The binder covers a patch of a Streptomyces DUF4262 domain-containing protein where loops rich in aromatic and acidic side chains meet a strand bearing arginine and lysine.

Target sequence: MEPNPDASAPPTARLTEDEARTTFAAECGARVIGGIYHSAYWETDYRVVGIHYGPAALTALGWDAGWAITIQDHHGVRTKSDLWDSTEDNDTETAVPSAGAYHVAHGAFPLGHYSNLDAARTHITALLAHESREHRPGPVVWIADLFDDPDSPLEAHLLGCHDQPAPTGYVITPLLVADHYDPTADE

Starting design, a 63-residue minibinder: SKVTKEQLEQFKKDFAEFAKENPDEDDHELGELFGRYVLEKYGIKAKESVMAKIVKEYFAAQQ

Co-folded model of the target and the binder:
């Protein structure tokens, strides 16, 4: 008989990542990373720059939570815990990313072009995961040059190892994709 | 969950002292920090809407 009498139940307070995603959607509604919202409670605009579940939430906050959300506003970047309850009914979506193409680079070195922001972010996230083989990277946040422009250039930053988000040098630049030639553009 | 009227009045009293102890924090950060304080002290997950109400009423009264 193998002695394992105390493979004890872990504390039941912590949600799995899947449970956290479901609870976040139910409590906060759909959110788009890069979306801009107006807070009914604080009467200010903010950009969603990251949403973190499970262990990523712990890393982003420094204490135990089911999820965390990182926002950017006129004061800078801050992370809110799972006490945050800003639903779409409470906060008004004012803008979302709408560019037709996205250029990905690291410093001066182009890495690719994508038709959608999620693909661009996935490329950078994969490179960051590769770079951190022996250590998990901190949660990634997508900090905008202009927080109130949904098509602002973005830089990936890592949370968790510093007082402030740490820049990575990976930049996503939205590109205007026109559907017709405008001859006044050459003047 | 829902916070009772009695709980809310106690949180307002606690927040007055909490704000004095954290004089350099902005109102959003105070709300987040106090929410964690309430969770640790009372075991109550008071949501951001409750914290925003408490914080806004406190600073309105300071005028």
């Amino acid at each position: 008989m193998e002695p394992n009498p105390d493979a004890s139940a872990p504390p039941t307070a912590r949600l799995t990542e899947d449970e956290a995603r479901t609870t976040f959607a139910a409590e906060c509604g759909a959110r788009v990373i890069g979306g801009i919202y107006h807070s009914a409670y604080w009467e200010t605009d903010y950009r969603v720059v990251g949403i973190h579940y499970g262990p990523a939430a712990l890393t982003a906050l420094g204490w135990d939570a089911g999820w965390a959300i990182t926002i950017q506003d006129h004061h800078g970047v801050r992370t809110k815990s799972d006490l945050w309850d800003s639903t779409e009914d409470n906060d008004t979506e004012t803008a979302v990313p709408s560019a037709g193409a996205y250029h990905v680079a690291h410093g001066a070195f182009p890495l690719g072009h994508y038709s959608n922001l999620d693909a661009a972010r996935t490329h950078i996230t994969a490179l960051l995961a590769h770079e951190s083989r022996e250590h998990r990277p901190g949660p990634v946040v997508w900090i905008a040059d202009l927080f109130d422009d949904p098509d602002s250039p973005l830089e990936a930053h890592l949370l968790g190892c510093h007082d402030q988000p740490a820049p990575t040098g990976y930049v996503i630049t939205p590109l205007l994709v026109a559907d017709h030639y405008d001859p006044t553009a050459d003047e | 969950s829902k916070v009772t009227k009695e709980q809310l009045e106690q949180f307002k009293k606690d927040f007055a002292e909490f704000a004095k102890e954290n004089p350099d924090e902005d109102d959003h950060e105070l709300g987040e920090l106090f929410g964690r304080y309430v969770l640790e002290k009372y075991g109550i997950k008071a949501k951001e809407s409750v914290m925003a109400k408490i914080v806004k009423e406190y600073f309105a009264a300071q005028q």

All structures and effects on binding here are computed from a model of the interface, not measured. Every edit is made in the binder, and each trial is compared with the baseline, the best design so far.

## Trial 1: position 35

Gly35, in helix 2, only grazes the target's Leu83. What does phenylalanine in place of Gly35 do?

Predicted affinity falls, and the edit is dropped. No reliable bound arrangement emerges, perhaps because a ring cannot fit where the helix approaches the target.

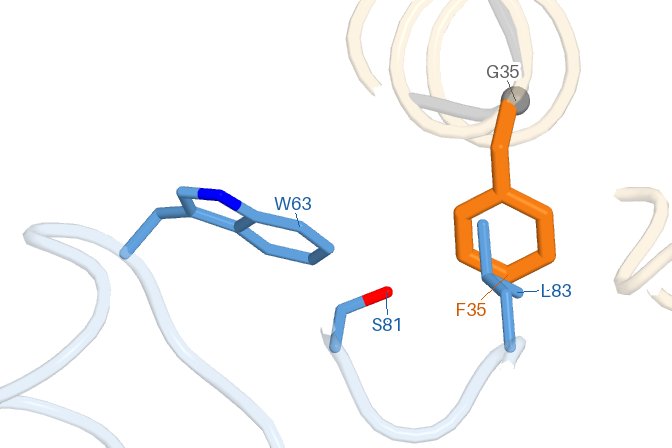
Phenylalanine (new, orange) in place of Gly35 (old, gray), overlaid on the baseline's pose, with target Trp63, Ser81 and Leu83 (blue). Only one of the repeated predictions is pictured each time, with dashes for its possible hydrogen bonds; some don't hold up in repeat predictions, and the text doesn't count them.

## Trial 2: position 55

In helix 3, Val55 rests against the target's Trp42. How does lysine in place of Val55 fare?

It ranks worse, so valine stays. The binder cannot be placed with confidence; a long, charged side chain probably suits this aromatic surface less than a compact, nonpolar one.

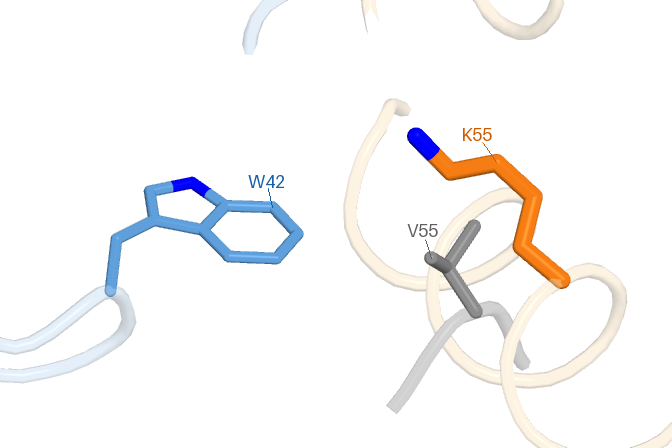
Lysine in place of Val55, with target Trp42.

## Trial 3: positions 32 and 56

Glu32 lies against target Lys80 and hydrogen-bonds to target Ser81. Lys56 bonds to the target's Tyr41 backbone and forms a salt bridge with its Glu43. What follows from serine in place of Glu32 and tyrosine in place of Lys56?

The pair is expected to hurt and is discarded. The modelled complex becomes uncertain. Serine's short reach or the loss of either charge could be responsible.

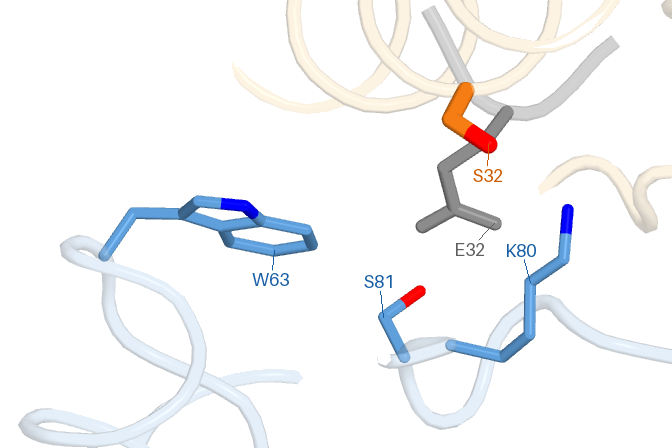
Serine in place of Glu32, with target Trp63, Lys80 and Ser81.

## Trial 4: position 52

Ala52, in helix 3, sits against target Trp42. What about threonine in place of Ala52?

Predicted affinity decreases, and alanine remains. There is no dependable pose to inspect, but a branched side chain may crowd the tryptophan.

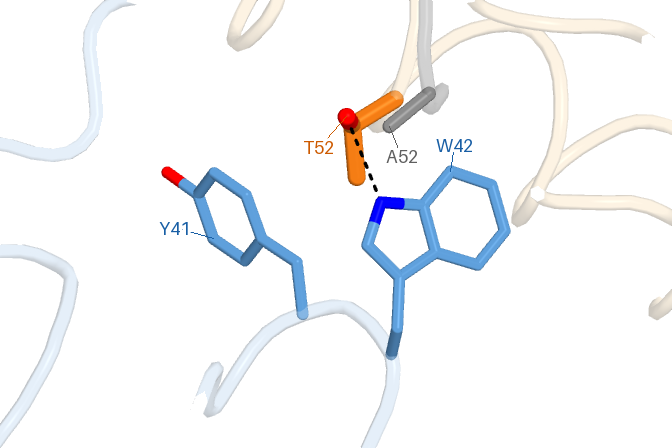
Threonine in place of Ala52, with target Tyr41 and Trp42.

## Trial 5: position 29

Glu29, in helix 2, makes only glancing contact with target Arg78. What is the effect of glutamine in place of Glu29?

Predicted affinity rises, and this becomes the baseline. Glutamine still just brushes that arginine, but binder His28 leaves it to hydrogen-bond with target Lys80, which also gains a salt bridge from binder Glu32. Removing a competing negative charge may let these neighbours engage the lysine.

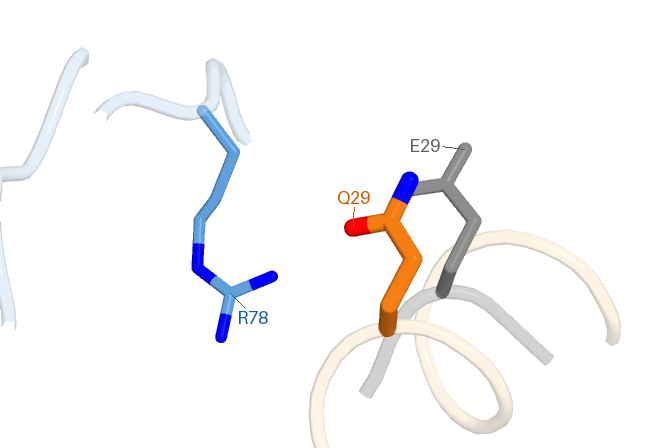
Glutamine in place of Glu29, with target Arg78.

## Trial 6: position 47

From a binder loop, Lys47 forms a salt bridge with the target's Glu27, bonds to its Asp82 backbone and lies along its Leu83 and Asp85. How does serine in place of Lys47 compare?

The result is a predicted loss, so lysine stays. No convincing complex forms in the model. Serine presumably lacks the length and positive charge that this acidic site calls for.

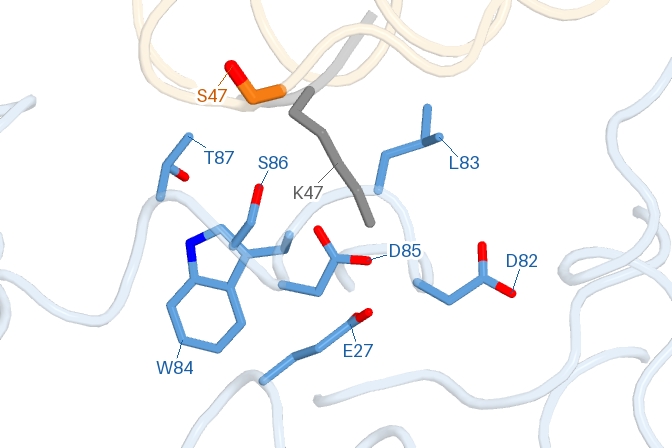
Serine in place of Lys47, with target Glu27, Asp82, Leu83 and Asp85.

## Trial 7: position 27

Binder Asp27, early in helix 2, touches target Trp42. What happens with valine in place of Asp27?

The variant ranks worse and is set aside. Valine scarcely reaches the tryptophan, and binder His28 and Glu32 lose their bonds to target Lys80. Branching close to the backbone may unsettle this end of the helix.

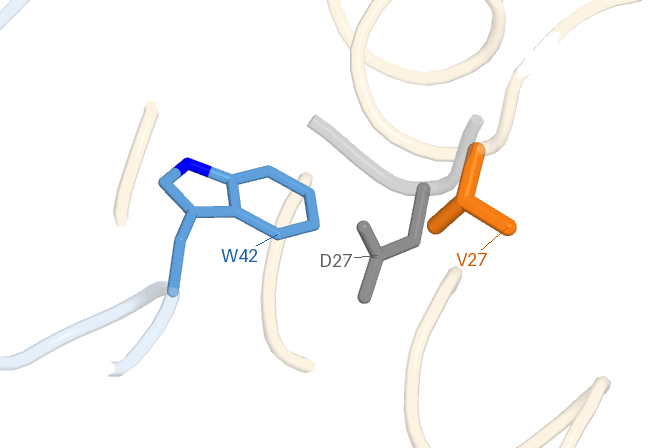
Valine in place of Asp27, with target Trp42.

## Trial 8: positions 28 and 32

His28 hydrogen-bonds to target Trp42 and Lys80, while Glu32 bonds to target Lys80 and Ser81. What comes of valine in place of His28 with threonine in place of Glu32?

Predicted affinity falls, and neither is kept. Valine still touches the tryptophan and threonine hydrogen-bonds to the lysine, but histidine's bonds, glutamate's salt bridge and the links to target Ser81 vanish. The shorter side chains probably reach too little of the target, though their effects cannot be separated.

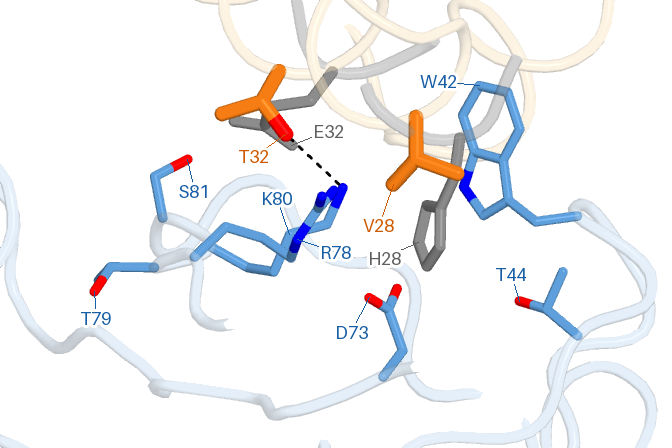
Valine in place of His28 and threonine in place of Glu32, with target Trp42, Lys80 and Ser81.

## Trial 9: positions 27, 28 and 36

Asp27 and His28 meet target Trp42, His28 also bonds to target Lys80, and Arg36 leans on target Trp63. How do glutamate in place of Asp27, methionine in place of His28 and histidine in place of Arg36 fare together?

They bring a predicted gain and all enter the baseline. Each keeps its tryptophan contact, although Met28 does not engage the lysine. Binder Gln29 now rests on target Arg78, and binder Glu32 on target Ser81. Helix 2 may sit more snugly, but no single edit can take the credit.

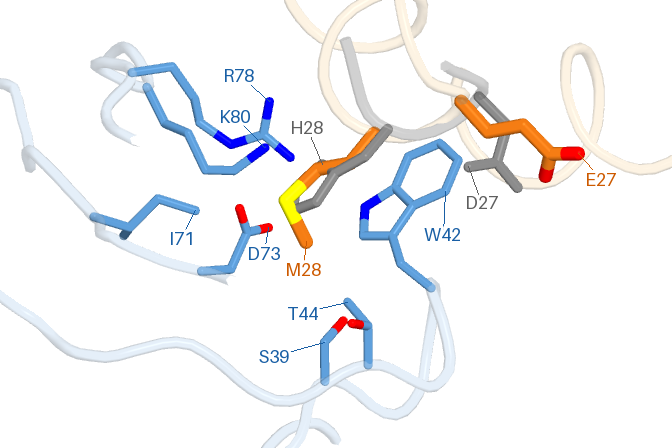
Methionine in place of His28 and glutamate in place of Asp27, with target Trp42, Arg78 and Lys80.

## Trial 10: positions 36 and 39

His36 touches target Trp63, while Leu39, further along helix 2, has no consistent partner. What do arginine in place of His36 and tyrosine in place of Leu39 do?

Predicted affinity increases, and both are carried forward. Arg36 and Tyr39 lie against the tryptophan, and binder Glu40 hydrogen-bonds to it. Arg36 also bonds to the target's Thr79 backbone. Together these contacts seem to outweigh the lost salt bridge between binder Glu32 and target Lys80.

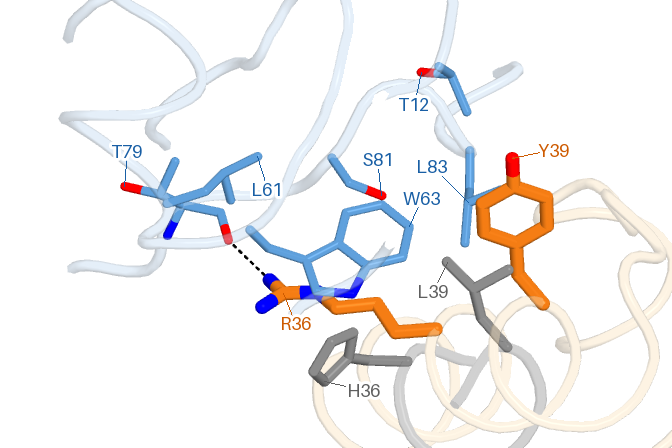
Arginine in place of His36 and tyrosine in place of Leu39, with target Trp63 and Thr79.

## Trial 11: positions 29, 32 and 39

Gln29 contacts target Arg78, Glu32 meets target Lys80 and Ser81, and Tyr39 covers target Trp63. What results from glutamate in place of Gln29, tyrosine in place of Glu32 and methionine in place of Tyr39?

The combination ranks worse, and the baseline stands. Glu29 forms salt bridges with target Arg78 and Lys80, and Tyr32 reaches target Trp84, but the binder shifts. Met39 lies on target Leu83, and hydrogen bonds to target Trp63 and Thr79 disappear. The new contacts apparently fail to repay those losses.

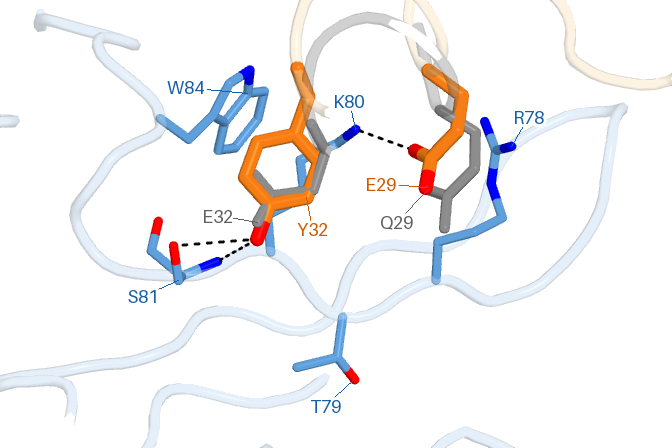
Tyrosine in place of Glu32 and glutamate in place of Gln29, with target Arg78, Lys80, Ser81 and Trp84.

## Trial 12: positions 26, 45 and 49

The loop residues Asp26 and Lys45 form salt bridges with target Arg78 and Asp82, respectively, and Ser49 in helix 3 hydrogen-bonds to target Asp85. What about alanine in place of Asp26, with tyrosine in place of both Lys45 and Ser49?

The predicted loss is large, and none is retained. Tyr45 hydrogen-bonds to target Asp82 and reaches target Pro10 and Pro11, but the original salt bridges and serine's bond are gone. Binder Tyr39 and Glu40 also leave target Trp63. Added aromatic contact seems a poor substitute for matched charges here.

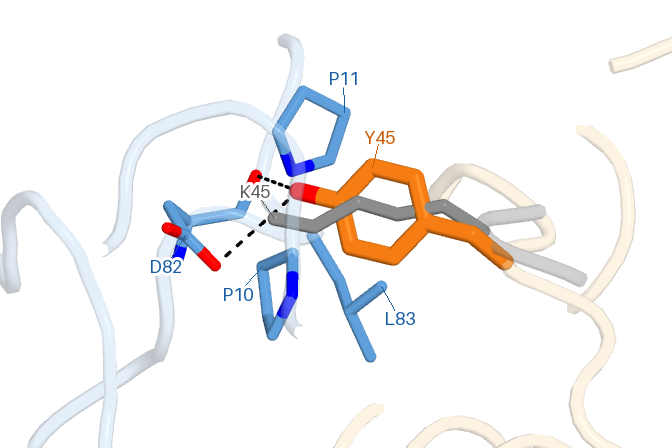
Tyrosine in place of Lys45, with target Pro10, Pro11, Asp82 and Leu83.

## Trial 13: position 48

Glu48, in helix 3, nestles among target Tyr41, Trp42 and Trp84. It hydrogen-bonds to the target's Trp42 and Ser86 and pairs with its Lys80, but lies near its negatively charged Asp85. How does methionine in place of Glu48 compare?

Predicted affinity is about unchanged, and glutamate stays. Methionine contacts both tryptophans and preserves a backbone hydrogen bond with target Leu83. Nonpolar packing and relief from charge repulsion may offset the lost side-chain bonds.

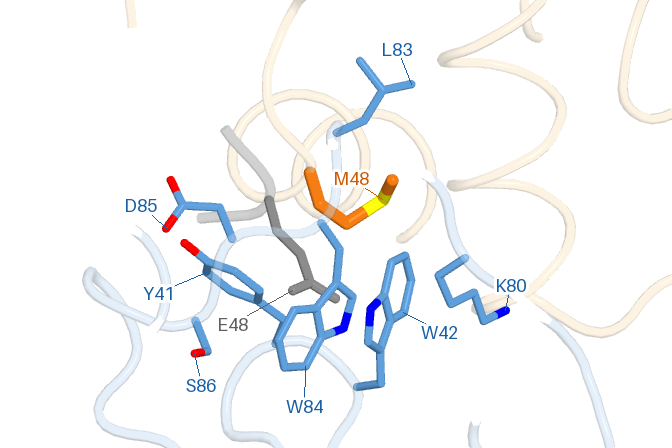
Methionine in place of Glu48, with target Trp42, Lys80, Leu83, Trp84 and Asp85.

## Trial 14: position 27

Binder Glu27 rests against target Trp42. What does phenylalanine in place of Glu27 bring?

It is expected to hurt and is dropped. The ring still meets the tryptophan, but hydrogen bonds to target Thr79, Trp63 and Ser86 are lost, despite new bonds to target Lys80 and Tyr41. Taken with valine's result, this suggests that the position prefers an acidic side chain to a hydrophobic one.

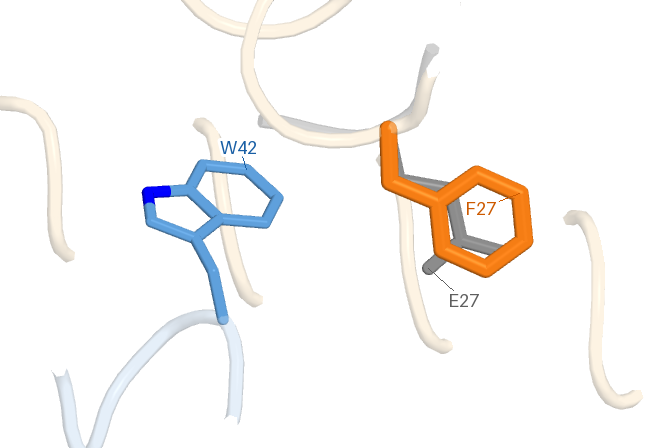
Phenylalanine in place of binder Glu27, with target Trp42.

## Trial 15: positions 27, 28 and 48

Binder Glu27, Met28 and Glu48 all touch target Trp42, and Glu48 also pairs with target Lys80. What follows from proline in place of Glu27, histidine in place of Met28 and phenylalanine in place of Glu48?

Predicted affinity falls sharply, leaving the baseline as it is. No trustworthy pose is available to explain why. Proline may disturb helix 2, or rigid phenylalanine may clash where flexible methionine fits.

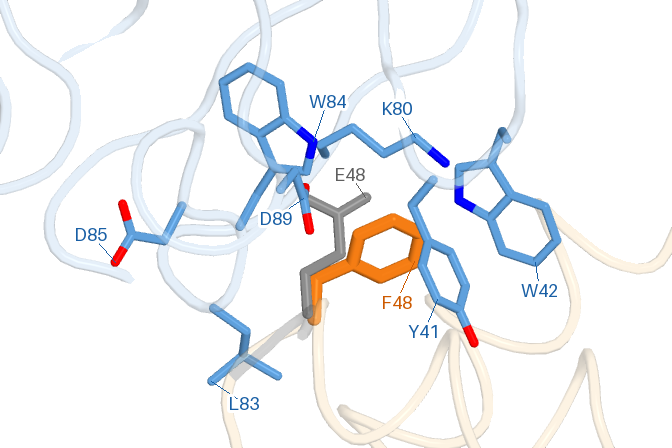
Phenylalanine in place of Glu48, with target Tyr41, Trp42, Lys80 and Trp84.

## Trial 16: position 29

Gln29 lies against target Arg78. What does glutamate in place of Gln29 do on its own?

Predicted affinity decreases, so glutamine is retained. Glu29 forms a salt bridge with target Lys80 while binder Glu48 loses its own, and hydrogen bonds to target Thr79 and Trp63 disappear. As trial 5 suggests, an acid here may draw the lysine away from other partners.

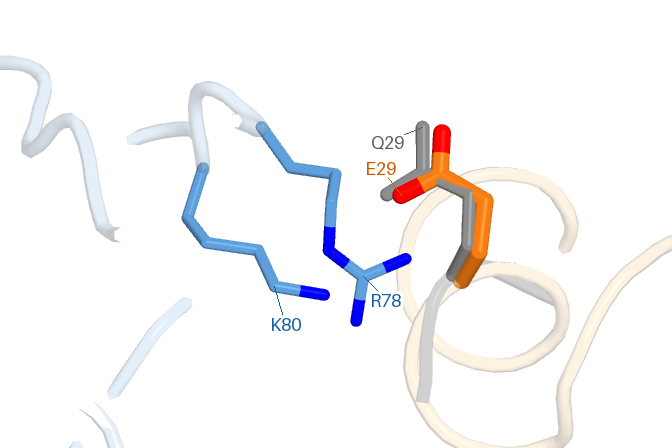
Glutamate in place of Gln29, with target Arg78 and Lys80.

## What this target wants

The best design comes from trial 10 and ranks far above the start in predicted affinity. It differs by binder Glu27, Met28, Gln29 and Tyr39, with Arg36 restored.

Final sequence: SKVTKEQLEQFKKDFAEFAKENPDEDEMQLGELFGRYVYEKYGIKAKESVMAKIVKEYFAAQQ

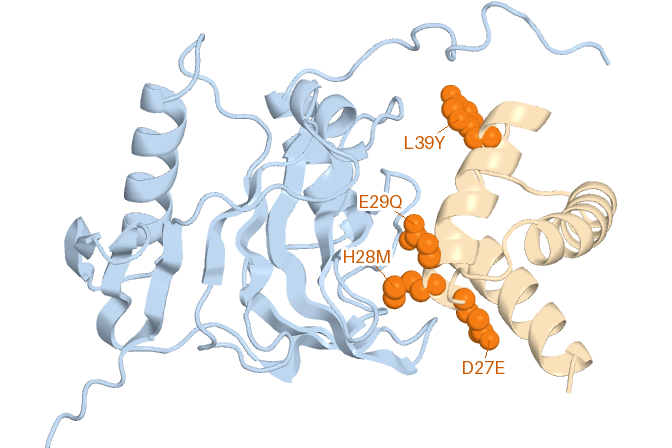
The final complex, with the target pale blue, the binder pale orange and side chains that differ from the start as orange spheres.

The predictions favor a binder that surrounds the target's Trp42 and Trp63. Around the first, they favor an acid at binder position 27, accompanied by Met28, and small nonpolar side chains at 52 and 55. Around the second, they favor binder Arg36, Tyr39 and Glu40 together. Position 48 accepts glutamate or methionine about equally.

They also favor well-placed charges. Binder Lys47 reaches target Glu27, and neutral glutamine at 29 appears to leave target Lys80 free for other partners. Binder Asp26, Glu32, Lys45, Ser49 and Lys56 make polar contacts that look worth keeping, though these positions are tested only in combinations.

The predictions argue against bulk at binder positions 35 and 52, lysine at 55, hydrophobic residues at 27, an acid at 29 and a short, uncharged side chain at 47.